# Designing a nanobody against an IclR family regulator

The surface this nanobody covers is almost entirely helical, a mix of hydrophobic side chains, threonines and glutamines from two separate stretches of the target chain. The target is an IclR family transcriptional regulator from Loigolactobacillus bifermentans.

Target sequence: MLTMPNTLVKGLQILDWLQQRPSATLTEISTALHYNKTTTYRLLDTLIGLNKVQKNQRQYAVVRLDLPQLNWLAVTVTQQLVQQFHVTAYVGVRQQANVVITQVIPTASDPMAYRKLGKTVPFYESALGKAIVANLPAPDQALCLQQLHPTARTKFTLNDRQALIQNLALINAQGYALDDEESTLGLRCLAVPLQLPAQVQAALAISGNFNQLPRRQFKQLAQALQACRDTLAVQWG

Starting nanobody: QVQLVETGGGLVQPGGSLRLSCTASGFNFDSGFMTWYRQAPGKQRELVAVINLATNKGNYTDSVRGRFTISRDNTKNMVYLQMNSLKPEDTAVYYCNVLANLSWGQGTQVTVSS

Predicted complex (target, then binder):
């Protein structure tokens, strides 16, 4: 039976081998798989560019979404946001051009918000998704923008490419995303991207009606979200 | 309404130590987080350390890890920041707070200078 090893096969074998351990050096990978160091380095560099492998000093590791760790650490800050501001709090994780809602802590006035748990939404329909995508490198943003649909959820949905590009630039400059009735009339959401060392592409958000999220408080509420983001970052590390 | 009082700041030589204290009232110390921030002149306030009140575990930014220790007294509503191996770049006004609380105390000045 003929096998024909190629660059893809070698790259996948590096990933499979690395998944069985916390990390490894270039030499350890090269020796274990019997690839010369130049080939191993090129493959690792490609895998880093594809966000499949990460490097810390001389150690390479598979990029993993540690959803249980994220949700466990996040629950105390999301609960505190809900109790302090009487808003619903969310965590979302990027899945290609979408966001998956992985945690919901409802405010008492919106107990049905828990039904959003596990929902996948296009990035442009949520403050969570816009916060994540606004902080991606330009090529990755371009890939997400190819997922635009002509149908809007509300009359305020930003499903036009030019309008969305301008909004992502604003989000990057100001440090938070706003969904002002773009997913649901009468609902506002604020979100900030999470800064996590494992290249976990995630965001933290709060939602509420106009009384819960008045425009005069957006900057202060964003600062509260950013404080929670910073706390999660130090807890993760 | 949360009331925050920071004490323990002062002038110290590089390599020296200080212990800051934070008294917080109007806050339930059973769970949540207490934080220490600092603000150098012309700079934004930045997180320094955080303590999980349910577990008493402290966590730190990289610039202070290994030098600073956050702790609390379980029998009192007090949080401490032990600062060792102080450097001139640690010079700032230090603030404690409850996580996400928008009101701040007066802070306490730390000056590290030879």
């Amino acid at each position: 039976m003929l096998t024909m090893p190629n660059t893809l096969v070698k790259g996948l074998q590096i990933l499979d081998w690395l998944q069985q351990r916390p990390s490894a050096t270039l030499t350890e990978i090269s020796t274990a798989l019997h690839y010369n160091k130049t080939t191993t380095y090129r493959l690792l560099d490609t895998l880093i560019g594809l966000n499949k492998v990460q490097k810390n000093q001389r150690q390479y590791a598979v990029v993993r979404l540690d959803l249980p760790q994220l949700n466990w650490l996040a629950v105390t800050v999301t609960q505190q946001l809900v109790q302090q501001f009487h808003v619903t709090a969310y965590v979302g994780v990027r899945q290609q051009a979408n966001v998956v809602i992985t945690q919901v802590i409802p405010t008492a006035s919106d107990p049905m918000a828990y039904r959003k748990l596990g929902k996948t939404v296009p990035f442009y329909e949520s403050a969570l998704g816009k916060a994540i995508v606004a902080n991606l490198p330009a090529p990755d943003q371009a890939l997400c923008l190819q997922q635009l649909h002509p149908t809007a959820r509300t009359k305020f949905t930003l499903n036009d490419r030019q309008a969305l590009i301008q909004n992502l630039a604003l989000i990057n400059a100001q440090g938070y995303a706003l969904d002002d009735e773009e997913s649901t009339l009468g609902l506002r959401c604020l979100a900030v991207p999470l800064q996590l060392p494992a290249q976990v592409q995630a965001a933290l958000a709060i939602s509420g009606n106009f009384n819960q999220l008045p425009r005069r408080q957006f900057k202060q509420l964003a600062q509260a979200l950013q404080a929670c983001r910073d706390t999660l970052a130090v807890q993760w590390g | 309404q949360v009331q925050l009082v920071e004490t323990g700041g002062g002038l110290v030589q590089p390599g020296g130590s200080l212990r800051l204290s934070c008294t917080a009232s109007g806050f339930n110390f059973d769970s949540g987080f207490m934080t220490w921030y600092r603000q150098a002149p012309g700079k934004q306030r930045e997180l320094v350390a955080v303590i999980n009140l349910a577990t008493n575990k402290g966590n730190y930014t990289d610039s202070v890890r290994g030098r600073f220790t956050i702790s609390r007294d379980n029998t009192k509503n007090m949080v401490y920041l032990q600062m060792n191996s102080l450097k001139p770049e640690d010079t700032a006004v230090y603030y404690c707070n409850v996580l996400a609380n928008l009101s701040w105390g007066q802070g306490t000045q730390v000056t590290v200078s030879s």

Numbering runs sequentially along each chain and follows no antibody scheme. All structures and binding effects here are computed, not measured. Each trial makes one replacement in the template, meaning the best design so far.

## Phe33→Val

Phe33, in the binder's CDR1, rests against target Thr76, Thr231 and Gln235. Given Phe33→Val, the binder is predicted to bind far better, and this variant becomes the template.

Valine keeps only the Thr76 contact. Binder Leu47 now reaches target Thr231 and binder Val50 reaches Gln235, while binder Leu99 loses its contact with Ala227 and its backbone hydrogen bond to Gln80. Removing the bulky ring may let the nanobody settle more comfortably against the helices.

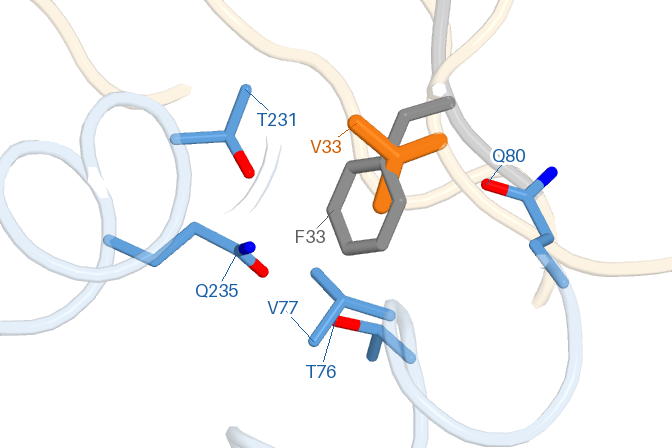
Phe33→Val beside target Thr76, Thr231 and Gln235, with the old side chain gray, the new one orange and target residues blue. Throughout, dashed lines are the polar contacts of just the one model drawn; the text counts only contacts that most of the models share.

## Leu99→Glu

Binder Leu99, in CDR3, lies against target Val77, Gln80 and Cys228. With Leu99→Glu, the complex is predicted to form far less readily, so leucine stays.

The variant cannot be placed reliably on the target. A plausible reason is that a carboxylate beside valine and cysteine gives up water without finding a compensating charge.

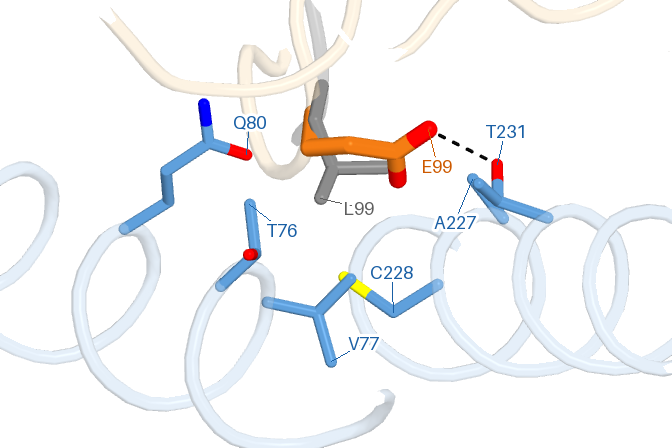
Leu99→Glu with target Val77, Gln80 and Cys228 among the surrounding residues.

## Leu102→Val

Further along CDR3, binder Leu102 contacts target Gln220 and Ala224. Should the binder carry Leu102→Val, its predicted affinity falls, and the template is unchanged.

Valine still meets Gln220 but misses Ala224. It is similarly hydrophobic but one carbon shorter, which suggests that reach matters here.

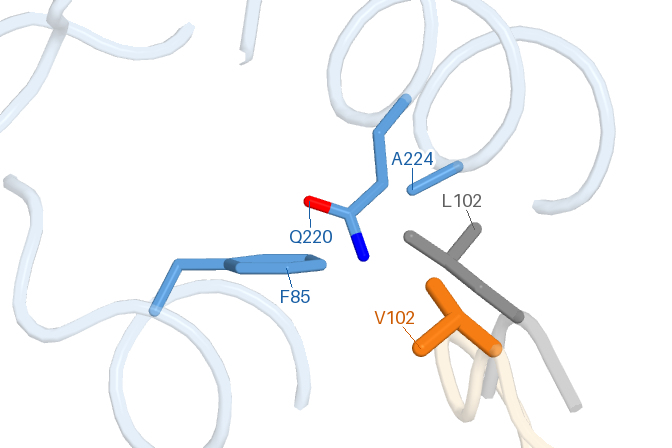
Leu102→Val near target Phe85, Gln220 and Ala224.

## Val33→Thr

The template's Val33 sits against target Thr76. With Val33→Thr, predicted binding goes down, so valine remains.

Threonine only grazes target Thr76, Gln80 and Gln235. It has nearly the shape of valine, with a hydroxyl in place of a methyl, so the position seems to need nonpolar character as well as modest size.

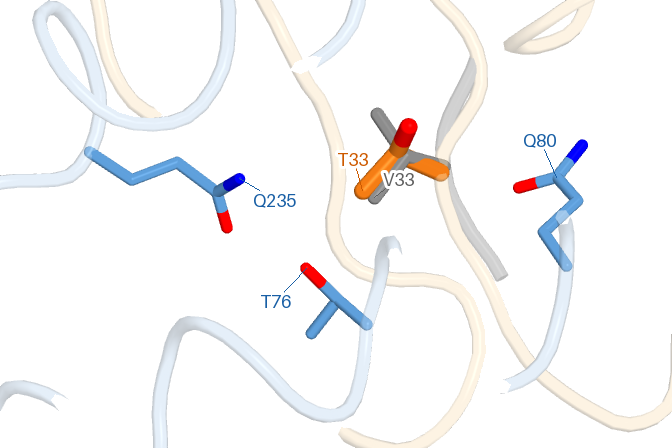
Val33→Thr near target Thr76, Gln80 and Gln235.

## Leu102→Asp

This trial puts a charge on the binder where Leu102 meets target Gln220 and Ala224. In the Leu102→Asp variant, the modelled association is far weaker than in the template, which keeps its leucine.

Aspartate touches Gln220 and even hydrogen bonds to it, but loses Ala224. That bond probably cannot repay the cost of shedding water from a charge and giving up hydrophobic contact.

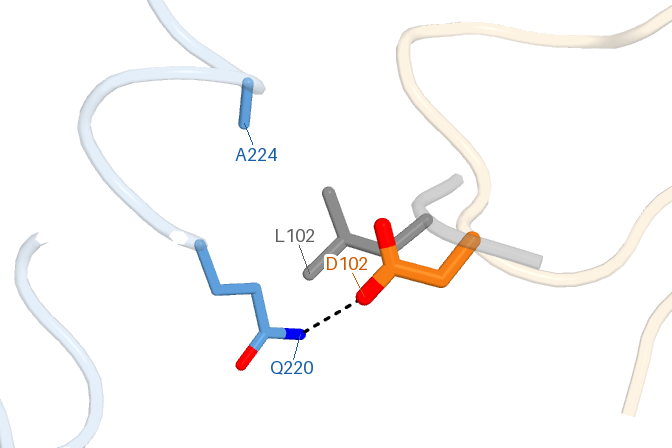
Leu102→Asp beside target Gln220 and Ala224.

## Leu102→Ala

Here the binder side chain spanning target Gln220 and Ala224 is trimmed to a methyl. Given Leu102→Ala, the nanobody is predicted to bind worse, and the replacement is dropped.

Alanine holds no lasting contact with the target. As with valine, the likely problem is too little length.

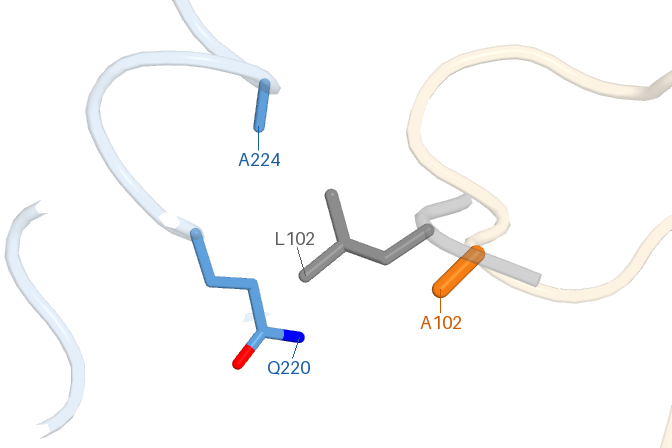
Leu102→Ala with target Gln220 and Ala224.

## Asn101→Leu

Binder Asn101, also in CDR3, only brushes target Gln84. After Asn101→Leu, the complex is expected to form about as readily as before, and the template retains asparagine.

Leucine makes the same glancing contact, although binder Leu99 regains target Ala227. Extra hydrophobic surface presumably earns little at a position that hardly engages the target.

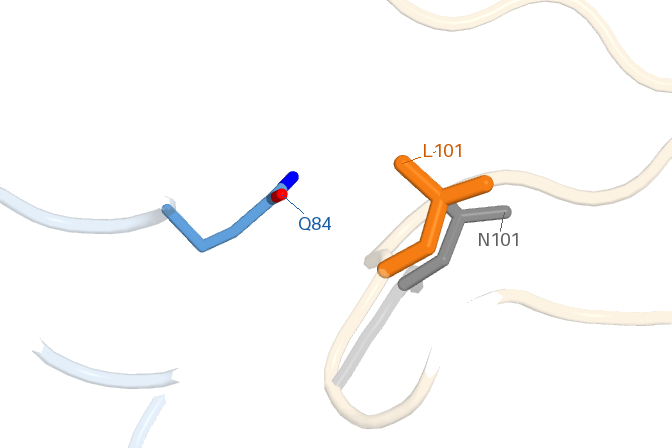
Asn101→Leu next to target Gln84.

## Ala100→Leu

Binder Ala100 engages the target through a backbone hydrogen bond to Gln84. Should the binder carry Ala100→Leu, its predicted affinity rises, and this variant becomes the template.

Leucine preserves that bond and nestles among target Gln80, Leu81, Gln84, Ala224 and Cys228, bridging both helical stretches. Binder Leu99 picks up Ala227, while binder Leu47 and Val50 lose Thr231, and Val50 also loses Gln235. Filling a partly hydrophobic hollow that alanine leaves empty appears to outweigh those losses.

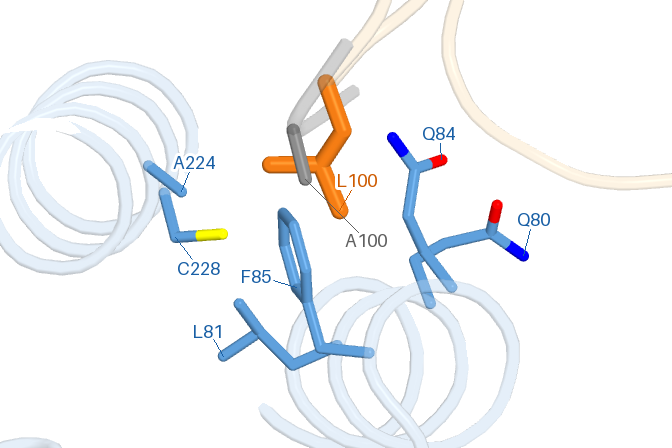
Ala100→Leu among target Gln80, Leu81, Gln84, Phe85, Ala224 and Cys228.

## Leu100→Tyr

Binder Leu100 now occupies the space bounded by target Gln80, Leu81, Gln84, Ala224 and Cys228. With Leu100→Tyr, computed binding drops sharply, so leucine stays.

Tyrosine contacts target Val77, Gln80, Ala224, Ala227 and Cys228 and hydrogen bonds to Gln80. It loses Leu81 and Gln84, including the backbone bond, while binder Leu47 and Val50 recover their earlier contacts. The ring is probably too large to sit where leucine does.

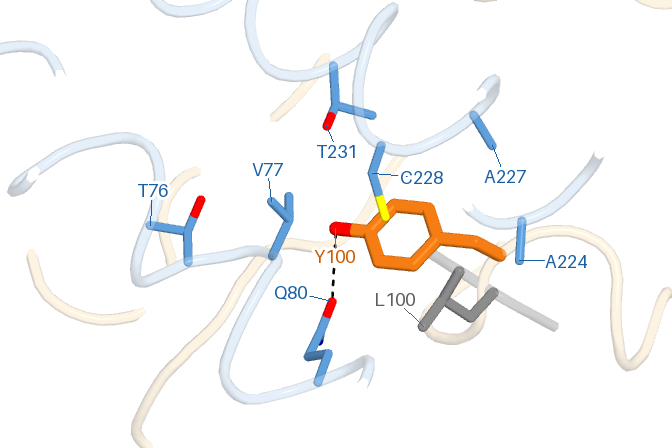
Leu100→Tyr near target Val77, Gln80, Ala224, Ala227 and Cys228.

## Asn52→His

In CDR2, binder Asn52 makes only marginal contact with target Thr76 and Gln235. In the Asn52→His variant, the predicted interaction is much weaker than in the template, and asparagine is kept.

Histidine skims the same residues. Elsewhere, binder Leu100 gains target Phe85 and binder Leu99 loses Val77. These small shifts do not explain so large an effect.

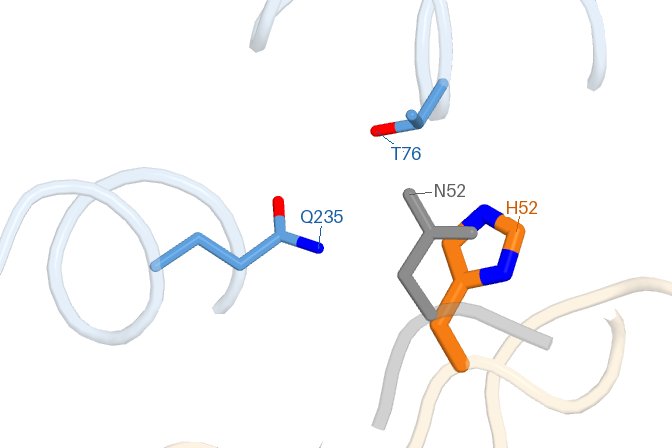
Asn52→His near target Thr76 and Gln235.

## Leu102→Gly

In the current template, binder Leu102 leans on target Gln220 alone. Given Leu102→Gly, the binder is expected to bind far worse, so the template stands.

Glycine has no stable target contact, and binder Leu100 slips away from Gln84. Binder Val50 gains Gln235, and binder Leu99 gains Gln80 and Thr231. Beyond removing the side chain, glycine may loosen the CDR3 backbone.

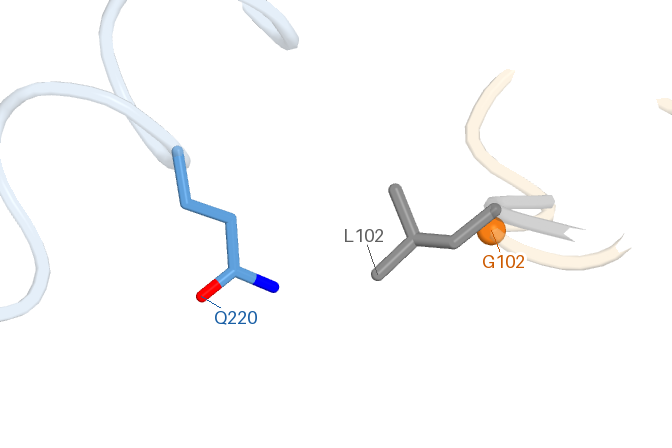
Leu102→Gly beside target Gln220.

## Leu100→Glu

This replacement brings a charge to binder position 100, where leucine lies against target Leu81, Ala224, Cys228 and the neighboring glutamines. After Leu100→Glu, the complex is predicted to form much less readily, and leucine is retained.

No dependable binding geometry emerges. As at position 99, the likely cost is burying a carboxylate among uncharged residues.

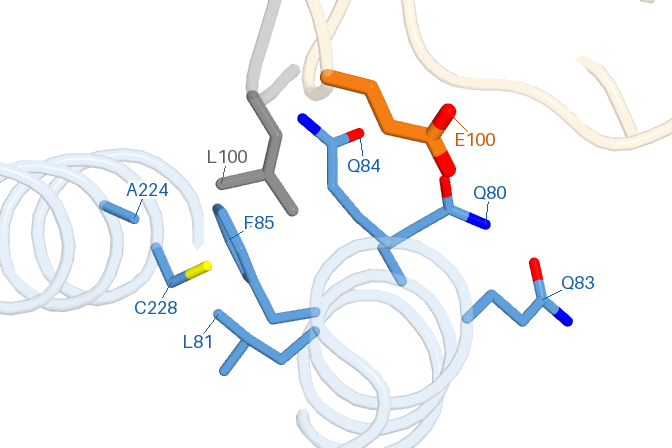
Leu100→Glu, laid onto the earlier design's pose, near target Gln80, Leu81, Gln84, Ala224 and Cys228.

## Leu100→Ile

Isoleucine is an isomer of binder Leu100, which bridges target Leu81 and Ala224 and bonds to Gln84 through its backbone. Should the binder carry Leu100→Ile, its expected affinity falls, and the template is unchanged.

Isoleucine keeps touching target Gln80, Leu81, Gln84 and Cys228 and adds Phe85, but loses Ala224 and the backbone bond. Binder Leu47 and Val50 again recover their earlier contacts. Branching next to the backbone probably suits this hollow less well, even at equal size.

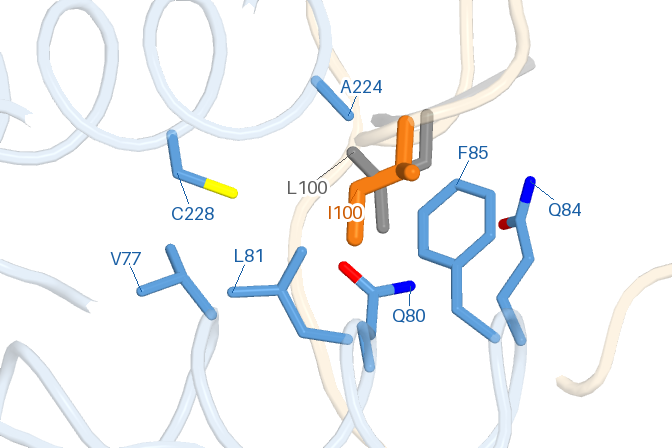
Leu100→Ile among target Gln80, Leu81, Gln84, Phe85, Ala224 and Cys228.

## Asn59→Asp

Binder Asn59, in CDR2, lies against target Val234 and Gln235. With Asn59→Asp, predicted binding goes down, so asparagine remains.

Aspartate keeps the same contacts, so these do not account for the change. Its charge may be unwelcome beside the hydrophobic Val234.

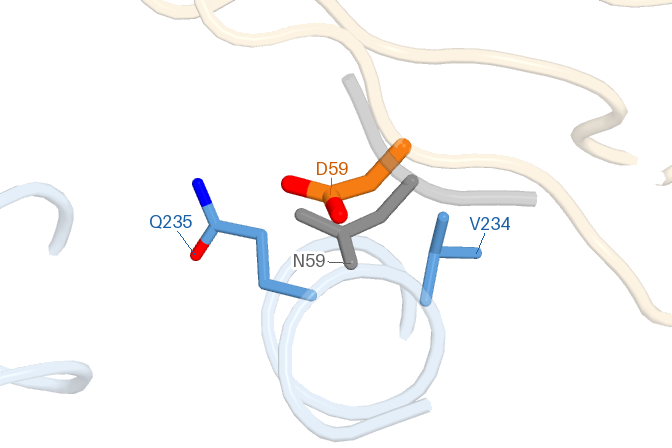
Asn59→Asp beside target Val234 and Gln235.

## The resulting design

The best design overall carries Phe33→Val + Ala100→Leu. It is predicted to bind far better than the starting nanobody, with a confidently modelled interface.

Final sequence: QVQLVETGGGLVQPGGSLRLSCTASGFNFDSGVMTWYRQAPGKQRELVAVINLATNKGNYTDSVRGRFTISRDNTKNMVYLQMNSLKPEDTAVYYCNVLLNLSWGQGTQVTVSS

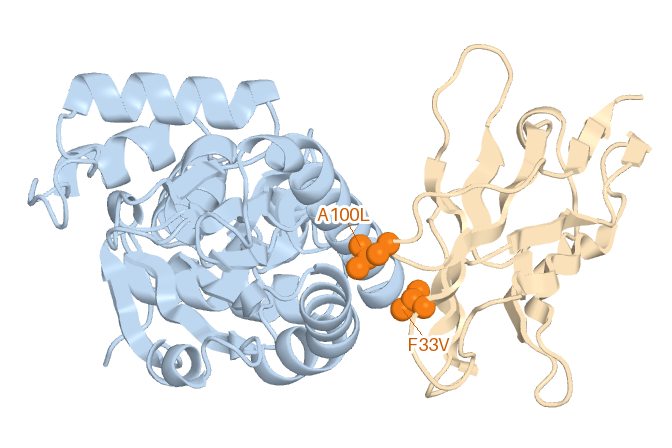
The whole final complex, with the target pale blue, the binder pale orange and the Phe33→Val + Ala100→Leu side chains as orange spheres.

## What this target wants from a binder

The predictions favor a CDR3 built on three leucines. Binder Leu99 covers target Val77, Ala227 and Cys228. Leu100 fits between target Leu81, Ala224 and Cys228 while its backbone bonds to Gln84, and Leu102 reaches target Gln220. Binder position 101 accepts asparagine or leucine about equally.

Outside CDR3, they favor a small nonpolar valine at binder position 33, against target Thr76, and asparagine at binder positions 52 and 59. Binder Leu47 and Val50 cover target Val234, with Leu47 also meeting Asp230, though neither is varied here.

The predictions argue against acidic residues at binder positions 59, 99, 100 and 102, and against rings at 33, 52 and 100. They also disfavor threonine at 33, alanine or isoleucine at 100, and shorter side chains at 102. In these models, a new hydrogen bond does not make up for the loss of a well-fitted hydrophobic side chain.